The target was a globin from Phenylobacterium, or possibly one domain of that protein, and the binder was a 119-residue nanobody. All structures and binding effects below are predictions, not measurements, and may be mistaken.

Target sequence: MSQAADTAPKPITPYQALGEEVGVRALAEAFYDAMEREPSLAALRAMHGADLTPMKARLADFLIGWTGGPPVYSARHPGRPCVMSAHAPFPIGAEAASQWLACMKIALDEVGAEPALRKLLEPAFERMCQGLRSR

Starting nanobody: EVQLLESGGGLVQPGGSLRLSCAASGRIDKMARMAWFRQAPGKERELVSEIKRIGPIKYADSVKGRFTISRDNSKNTLYLQMNSLKPEDTAVYYCNAGRTRSGETYDYWGQGTLVTVSS

The site combined helical residues (L18, G23, A26, E29, A30, D33, R37, D109, E110, V111 and L117) with loop residues (E38 and G112 to E114), forming a largely acidic surface with a nonpolar patch. Nanobody positions are numbered sequentially, not by an antibody scheme. Substitutions were always in the nanobody, and each step was made on and compared with the current lead, initially the starting design.

## Step 1: R53Y + G55M

In CDR2, R53 rested against target V111, while G55 grazed target A17 and L18. The variant ranked far worse and could not be placed reliably on the globin. Either the aromatic ring or the loss of a flexible glycine may have disturbed the loop.

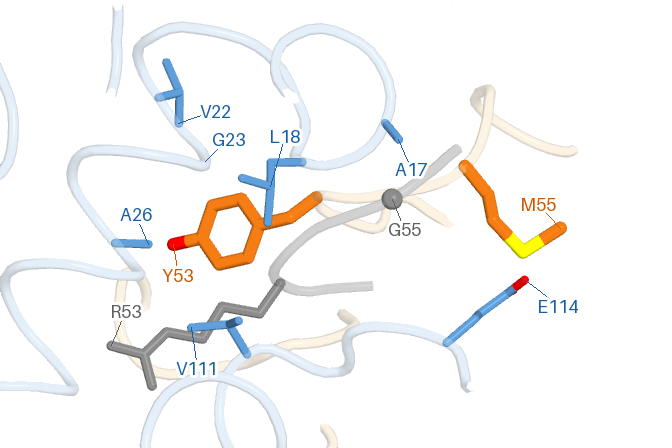
R53Y + G55M near target A17, L18 and V111, with old side chains in gray, new ones in orange and target residues in blue. Here and below, any dashes link polar atoms that lie close in one sampled model; the text goes by what most predictions agree on, which may be fewer bonds.

## Step 2: K30R + R53Y

K30, in CDR1, formed salt bridges with target E29 and D33, and R53 lay against target V111. Predicted binding was far weaker, with no dependable binding geometry. K30R preserved the charge, making the recurring tyrosine a suspect, although the pair did not separate the effects.

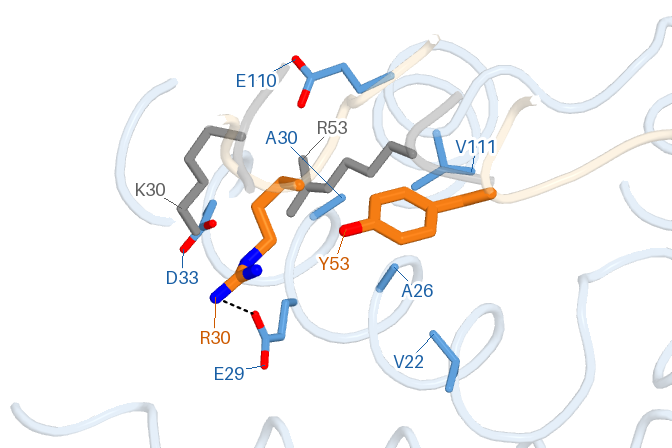
K30R + R53Y near target E29, D33 and V111.

## Step 3: R53G + G103M

These substitutions removed the side chain touching target V111 and added one at G103, a CDR3 residue that skimmed target D109. The design scored far below the current lead, and its placement was uncertain. Lost packing in CDR2 or crowding in CDR3 could have been responsible.

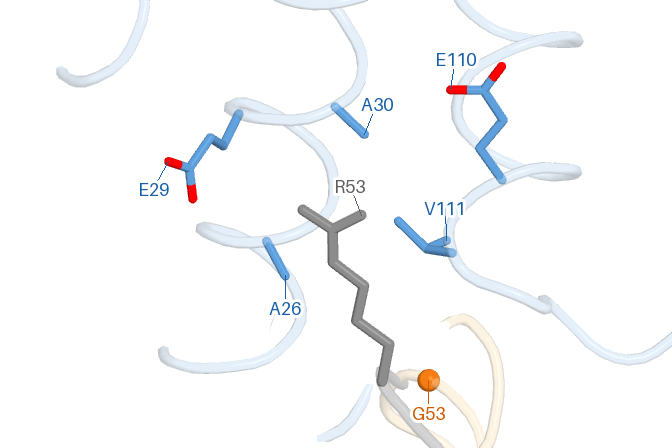
R53G, overlaid on the earlier design's pose, near target A26, E29 and V111.

## Step 4: G55L

G55 made only glancing contact with target A17 and L18. Leucine alone ranked far worse, leaving no trustworthy model of the complex. As methionine had also appeared here in a poor variant, the loop may need glycine's small size or backbone freedom.

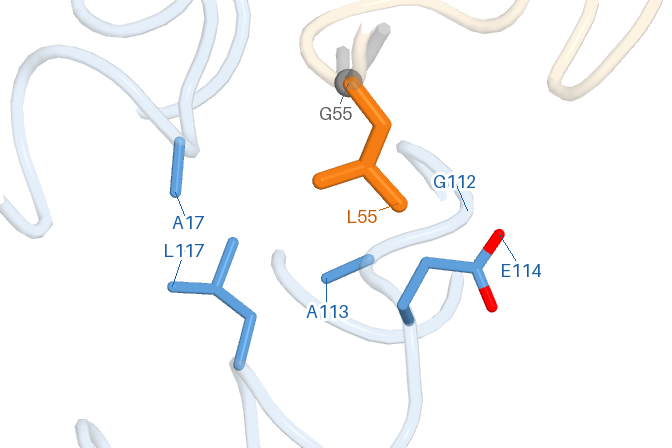
G55L, overlaid on the earlier design's pose, near target A17, A113 and L117.

## Step 5: K30H + T100Y

K30 paired with target E29 and D33, and T100, in CDR3, sat against target D109 and E110. Predicted binding weakened greatly, and no convincing arrangement emerged. Histidine, shorter and mostly neutral, would be a poor salt-bridge partner, but the bulky tyrosine might equally have been at fault.

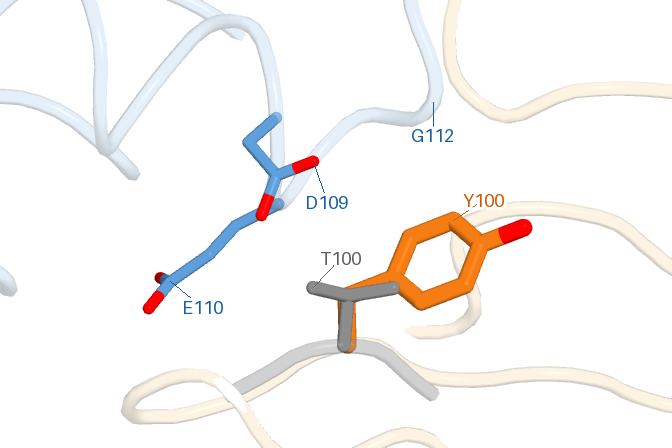
T100Y near target D109, E110 and G112.

## Step 6: I54G

I54, in CDR2, nestled among target L18, G23, V111 and A113. Without its side chain, the design scored far below the current lead and had no well-defined position on the target. The isoleucine probably anchored the loop by burying this nonpolar patch.

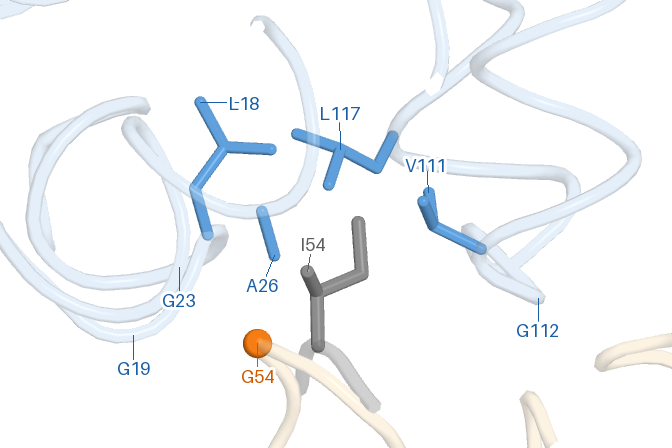
I54G, overlaid on the earlier design's pose, near target L18, G23 and V111.

## Step 7: R101I

R101, in CDR3, leaned on target R37, bringing two positive charges together. The substitution ranked better and became the current lead. I101 still touched R37, so the gain likely came from keeping the packing while removing the repulsion.

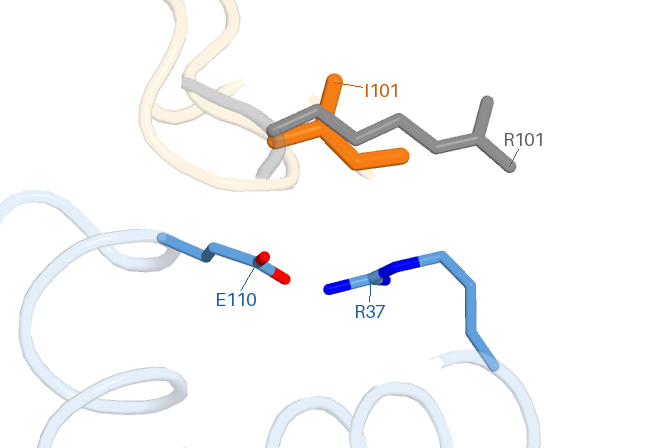
R101I beside target R37 and E110.

## Step 8: K52D + S102Y

K52, in CDR2, formed a salt bridge with target E114. S102, in CDR3, hydrogen-bonded to target R37 and E38 and made a backbone hydrogen bond to E110. Together the substitutions ranked far worse, and the docking was unreliable. Aspartate would be expected to repel E114, and tyrosine may have been too large for the serine's network.

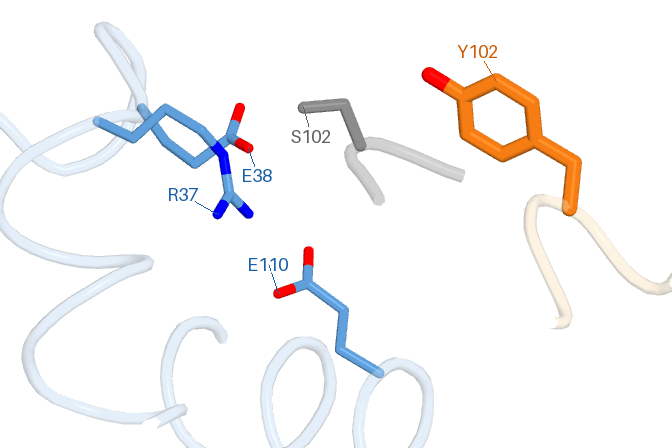
S102Y, overlaid on the earlier design's pose, near target R37, E38 and E110.

## Step 9: R53Y

Here R53, in contact with target V111, was replaced on its own. Predicted binding was far weaker. Y53 lay against target A26, and nanobody A32 now met V111. Nanobody G55 lost a backbone hydrogen bond with target L18, and T100 lost contact with target D109. Tyrosine alone was therefore enough to do harm, perhaps by shifting the loops and removing a positive charge from an acidic neighborhood.

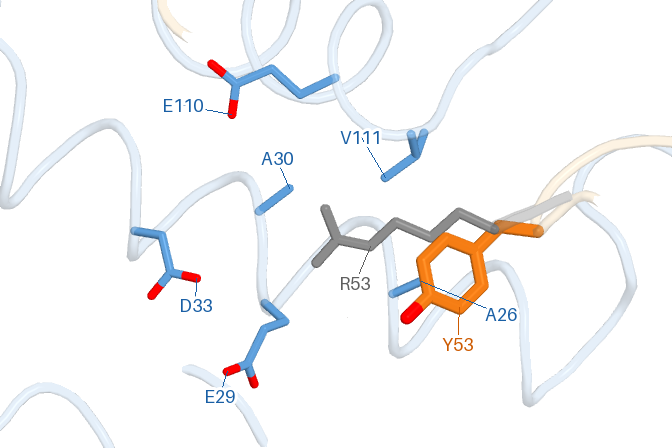
R53Y near target A26, E29 and V111.

## Step 10: K52R + T100I

K52 was paired with target E114, and T100 adjoined target D109 and E110. This variant scored above the current lead and replaced it. R52 kept the salt bridge and also packed against E114, while I100 retained both of the threonine's contacts. Nanobody R53 gained contact with target A26, although the G55 backbone bond to target L18 disappeared. Closer packing at either substituted position could explain the gain.

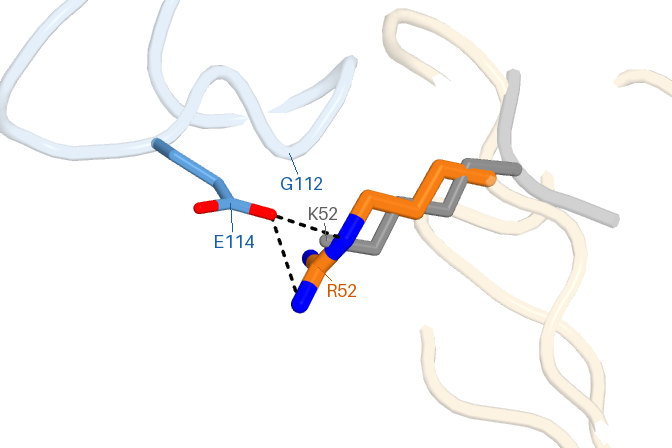
K52R beside target G112 and E114.

## Step 11: R53Y + K58R

R53 now touched target A26 and V111 and formed a salt bridge with target E29, while K58, in CDR2, was paired with target E114. The result ranked far worse, with no credible docked arrangement. Since R53Y had been damaging by itself, this said little about K58R.

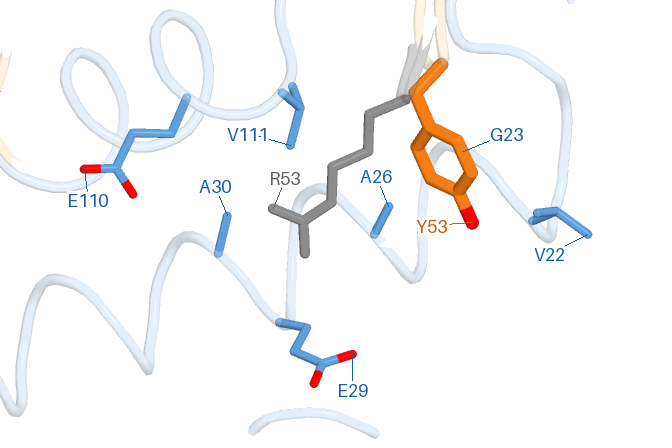
R53Y near target A26, E29 and V111.

## Step 12: S102G + G103D

S102 held hydrogen bonds to target R37, E38 and E110, and G103 lightly brushed target D109. The pair scored far below the current lead, and the binding mode was unresolved. Losing the serine hydroxyl and placing an acid near D109 were both plausible causes.

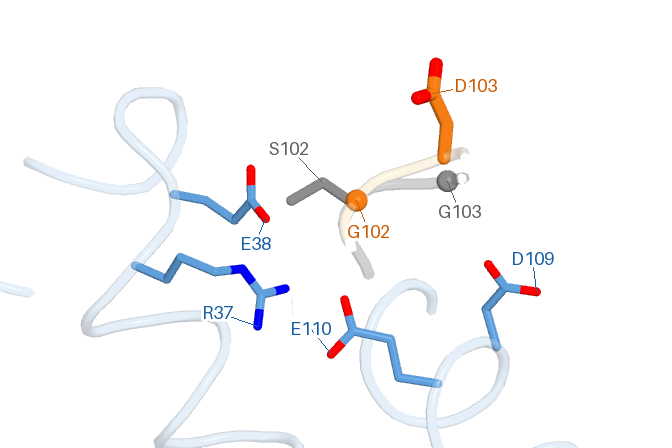
S102G + G103D, overlaid on the earlier design's pose, near target R37, E38, D109 and E110.

## Step 13: R52K + G103R

R52 lay along target E114 and formed a salt bridge with it, whereas G103 scarcely reached target D109. Predicted binding became far weaker, and the complex could not be modelled with confidence. Lysine at 52 had served in earlier leads, which cast suspicion on G103R. Nonpolar, acidic and basic replacements of G103 had all accompanied large losses, suggesting a need for glycine, though none was tested alone.

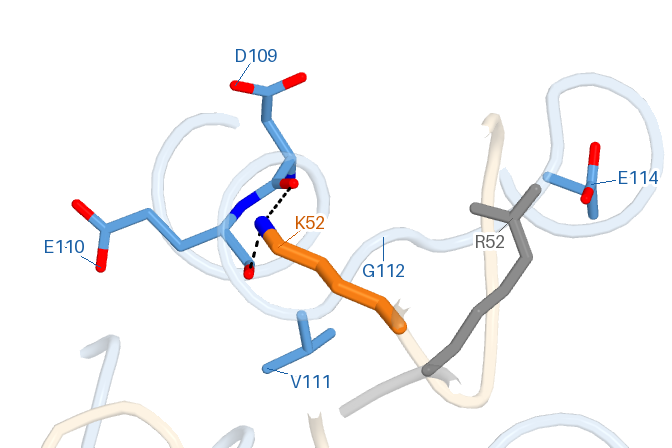
R52K near target G112 and E114.

## Step 14: D29E + I100E

Nanobody D29, in CDR1, sat near the like-charged target E29, and I100 rested on target D109 and E110. The variant ranked worse. The new glutamate at 29 made no consistent contact. E100 touched D109, putting two acids together, and nanobody S102 lost its backbone hydrogen bond to target E110. Repulsion at position 100 was a likely contributor, though it was not isolated.

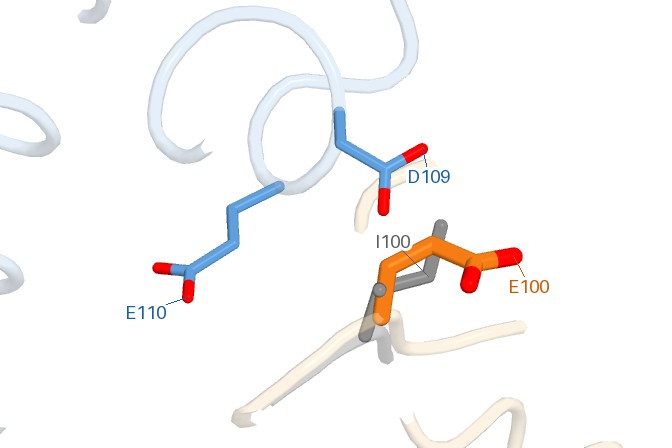
I100E beside target D109 and E110.

## Step 15: G98L + E104R

Neither G98 nor E104, both in CDR3, had a persistent contact with the target. Predicted binding was stronger, and the variant became the current lead. L98 and R104 also stayed clear of the globin, while nanobody K30 lost its salt bridge to target E29 and R53 its contact with target A26. The contacts did not explain the gain; a steadier loop or a more positive net charge might have contributed.

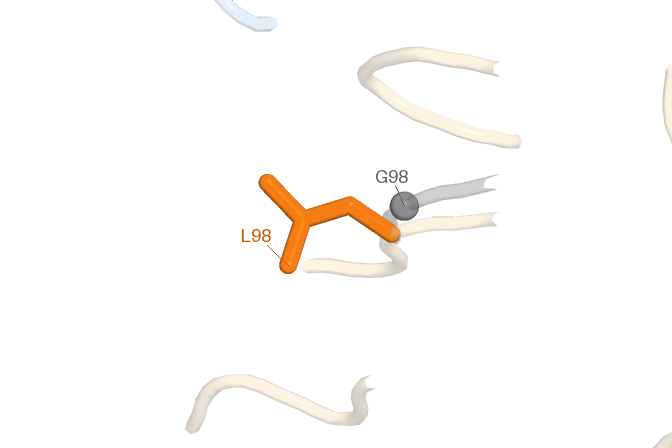
G98L, with no target residue close enough to be drawn.

## Step 16: P56F

P56, in CDR2, had no lasting contact with the target. Phenylalanine ranked about the same, and the current lead was retained. F56 reached target Q16 and A17, but this extra contact at the edge of the site brought no evident benefit.

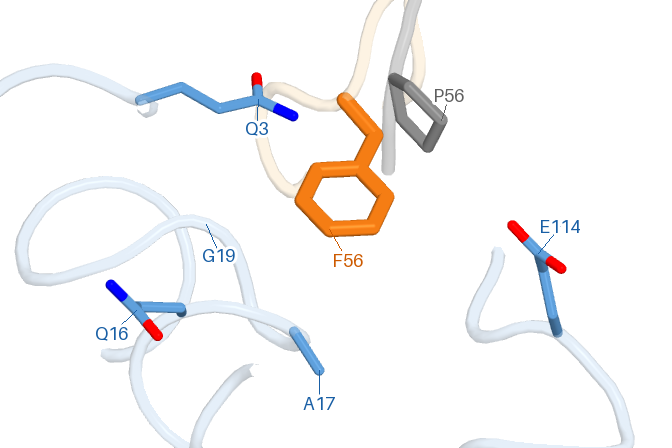
P56F near target Q16 and A17.

## Final design and what the site favored

The best design was that of step 15, carrying K52R + G98L + T100I + R101I + E104R. It ranked far better than the start, with moderate confidence in its predicted interface.

Final nanobody: EVQLLESGGGLVQPGGSLRLSCAASGRIDKMARMAWFRQAPGKERELVSEIRRIGPIKYADSVKGRFTISRDNSKNTLYLQMNSLKPEDTAVYYCNALRIISGRTYDYWGQGTLVTVSS

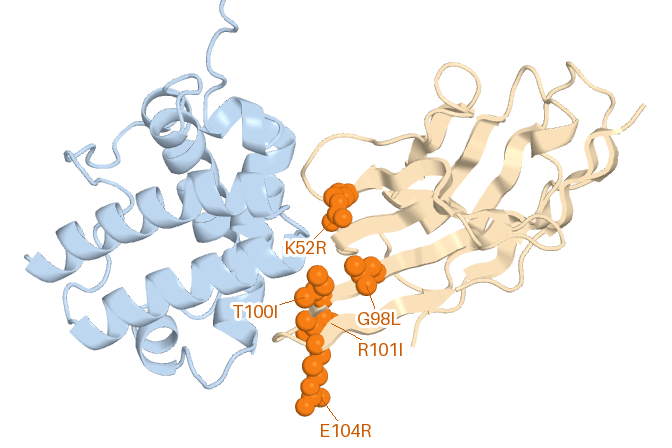
The final complex, with the target in pale blue, the nanobody in pale orange and side chains that differ from the start as orange spheres.

The predictions favored a nonpolar anchor surrounded by positive charges. Nanobody I54 covered target L18, G23, V111 and A113 and made a backbone hydrogen bond with V111. Around it, nanobody K30 paired with target D33, R53 with target E29, and R52 and K58 with target E114. In CDR3, the favored arrangement was isoleucine at 100 against target D109 and E110, an uncharged isoleucine at 101 against target R37, and a small polar serine at 102 bonding to target R37, E38 and E110. Leucine at 98 and arginine at 104 helped as a pair without touching the target.

The predictions argued against tyrosine at 53, removal of the side chain at 54, bulk at 55 and a positive charge facing target R37. With less certainty, because the evidence came from paired substitutions, they also disfavored acids at 52 or 100 and replacement of S102 or G103.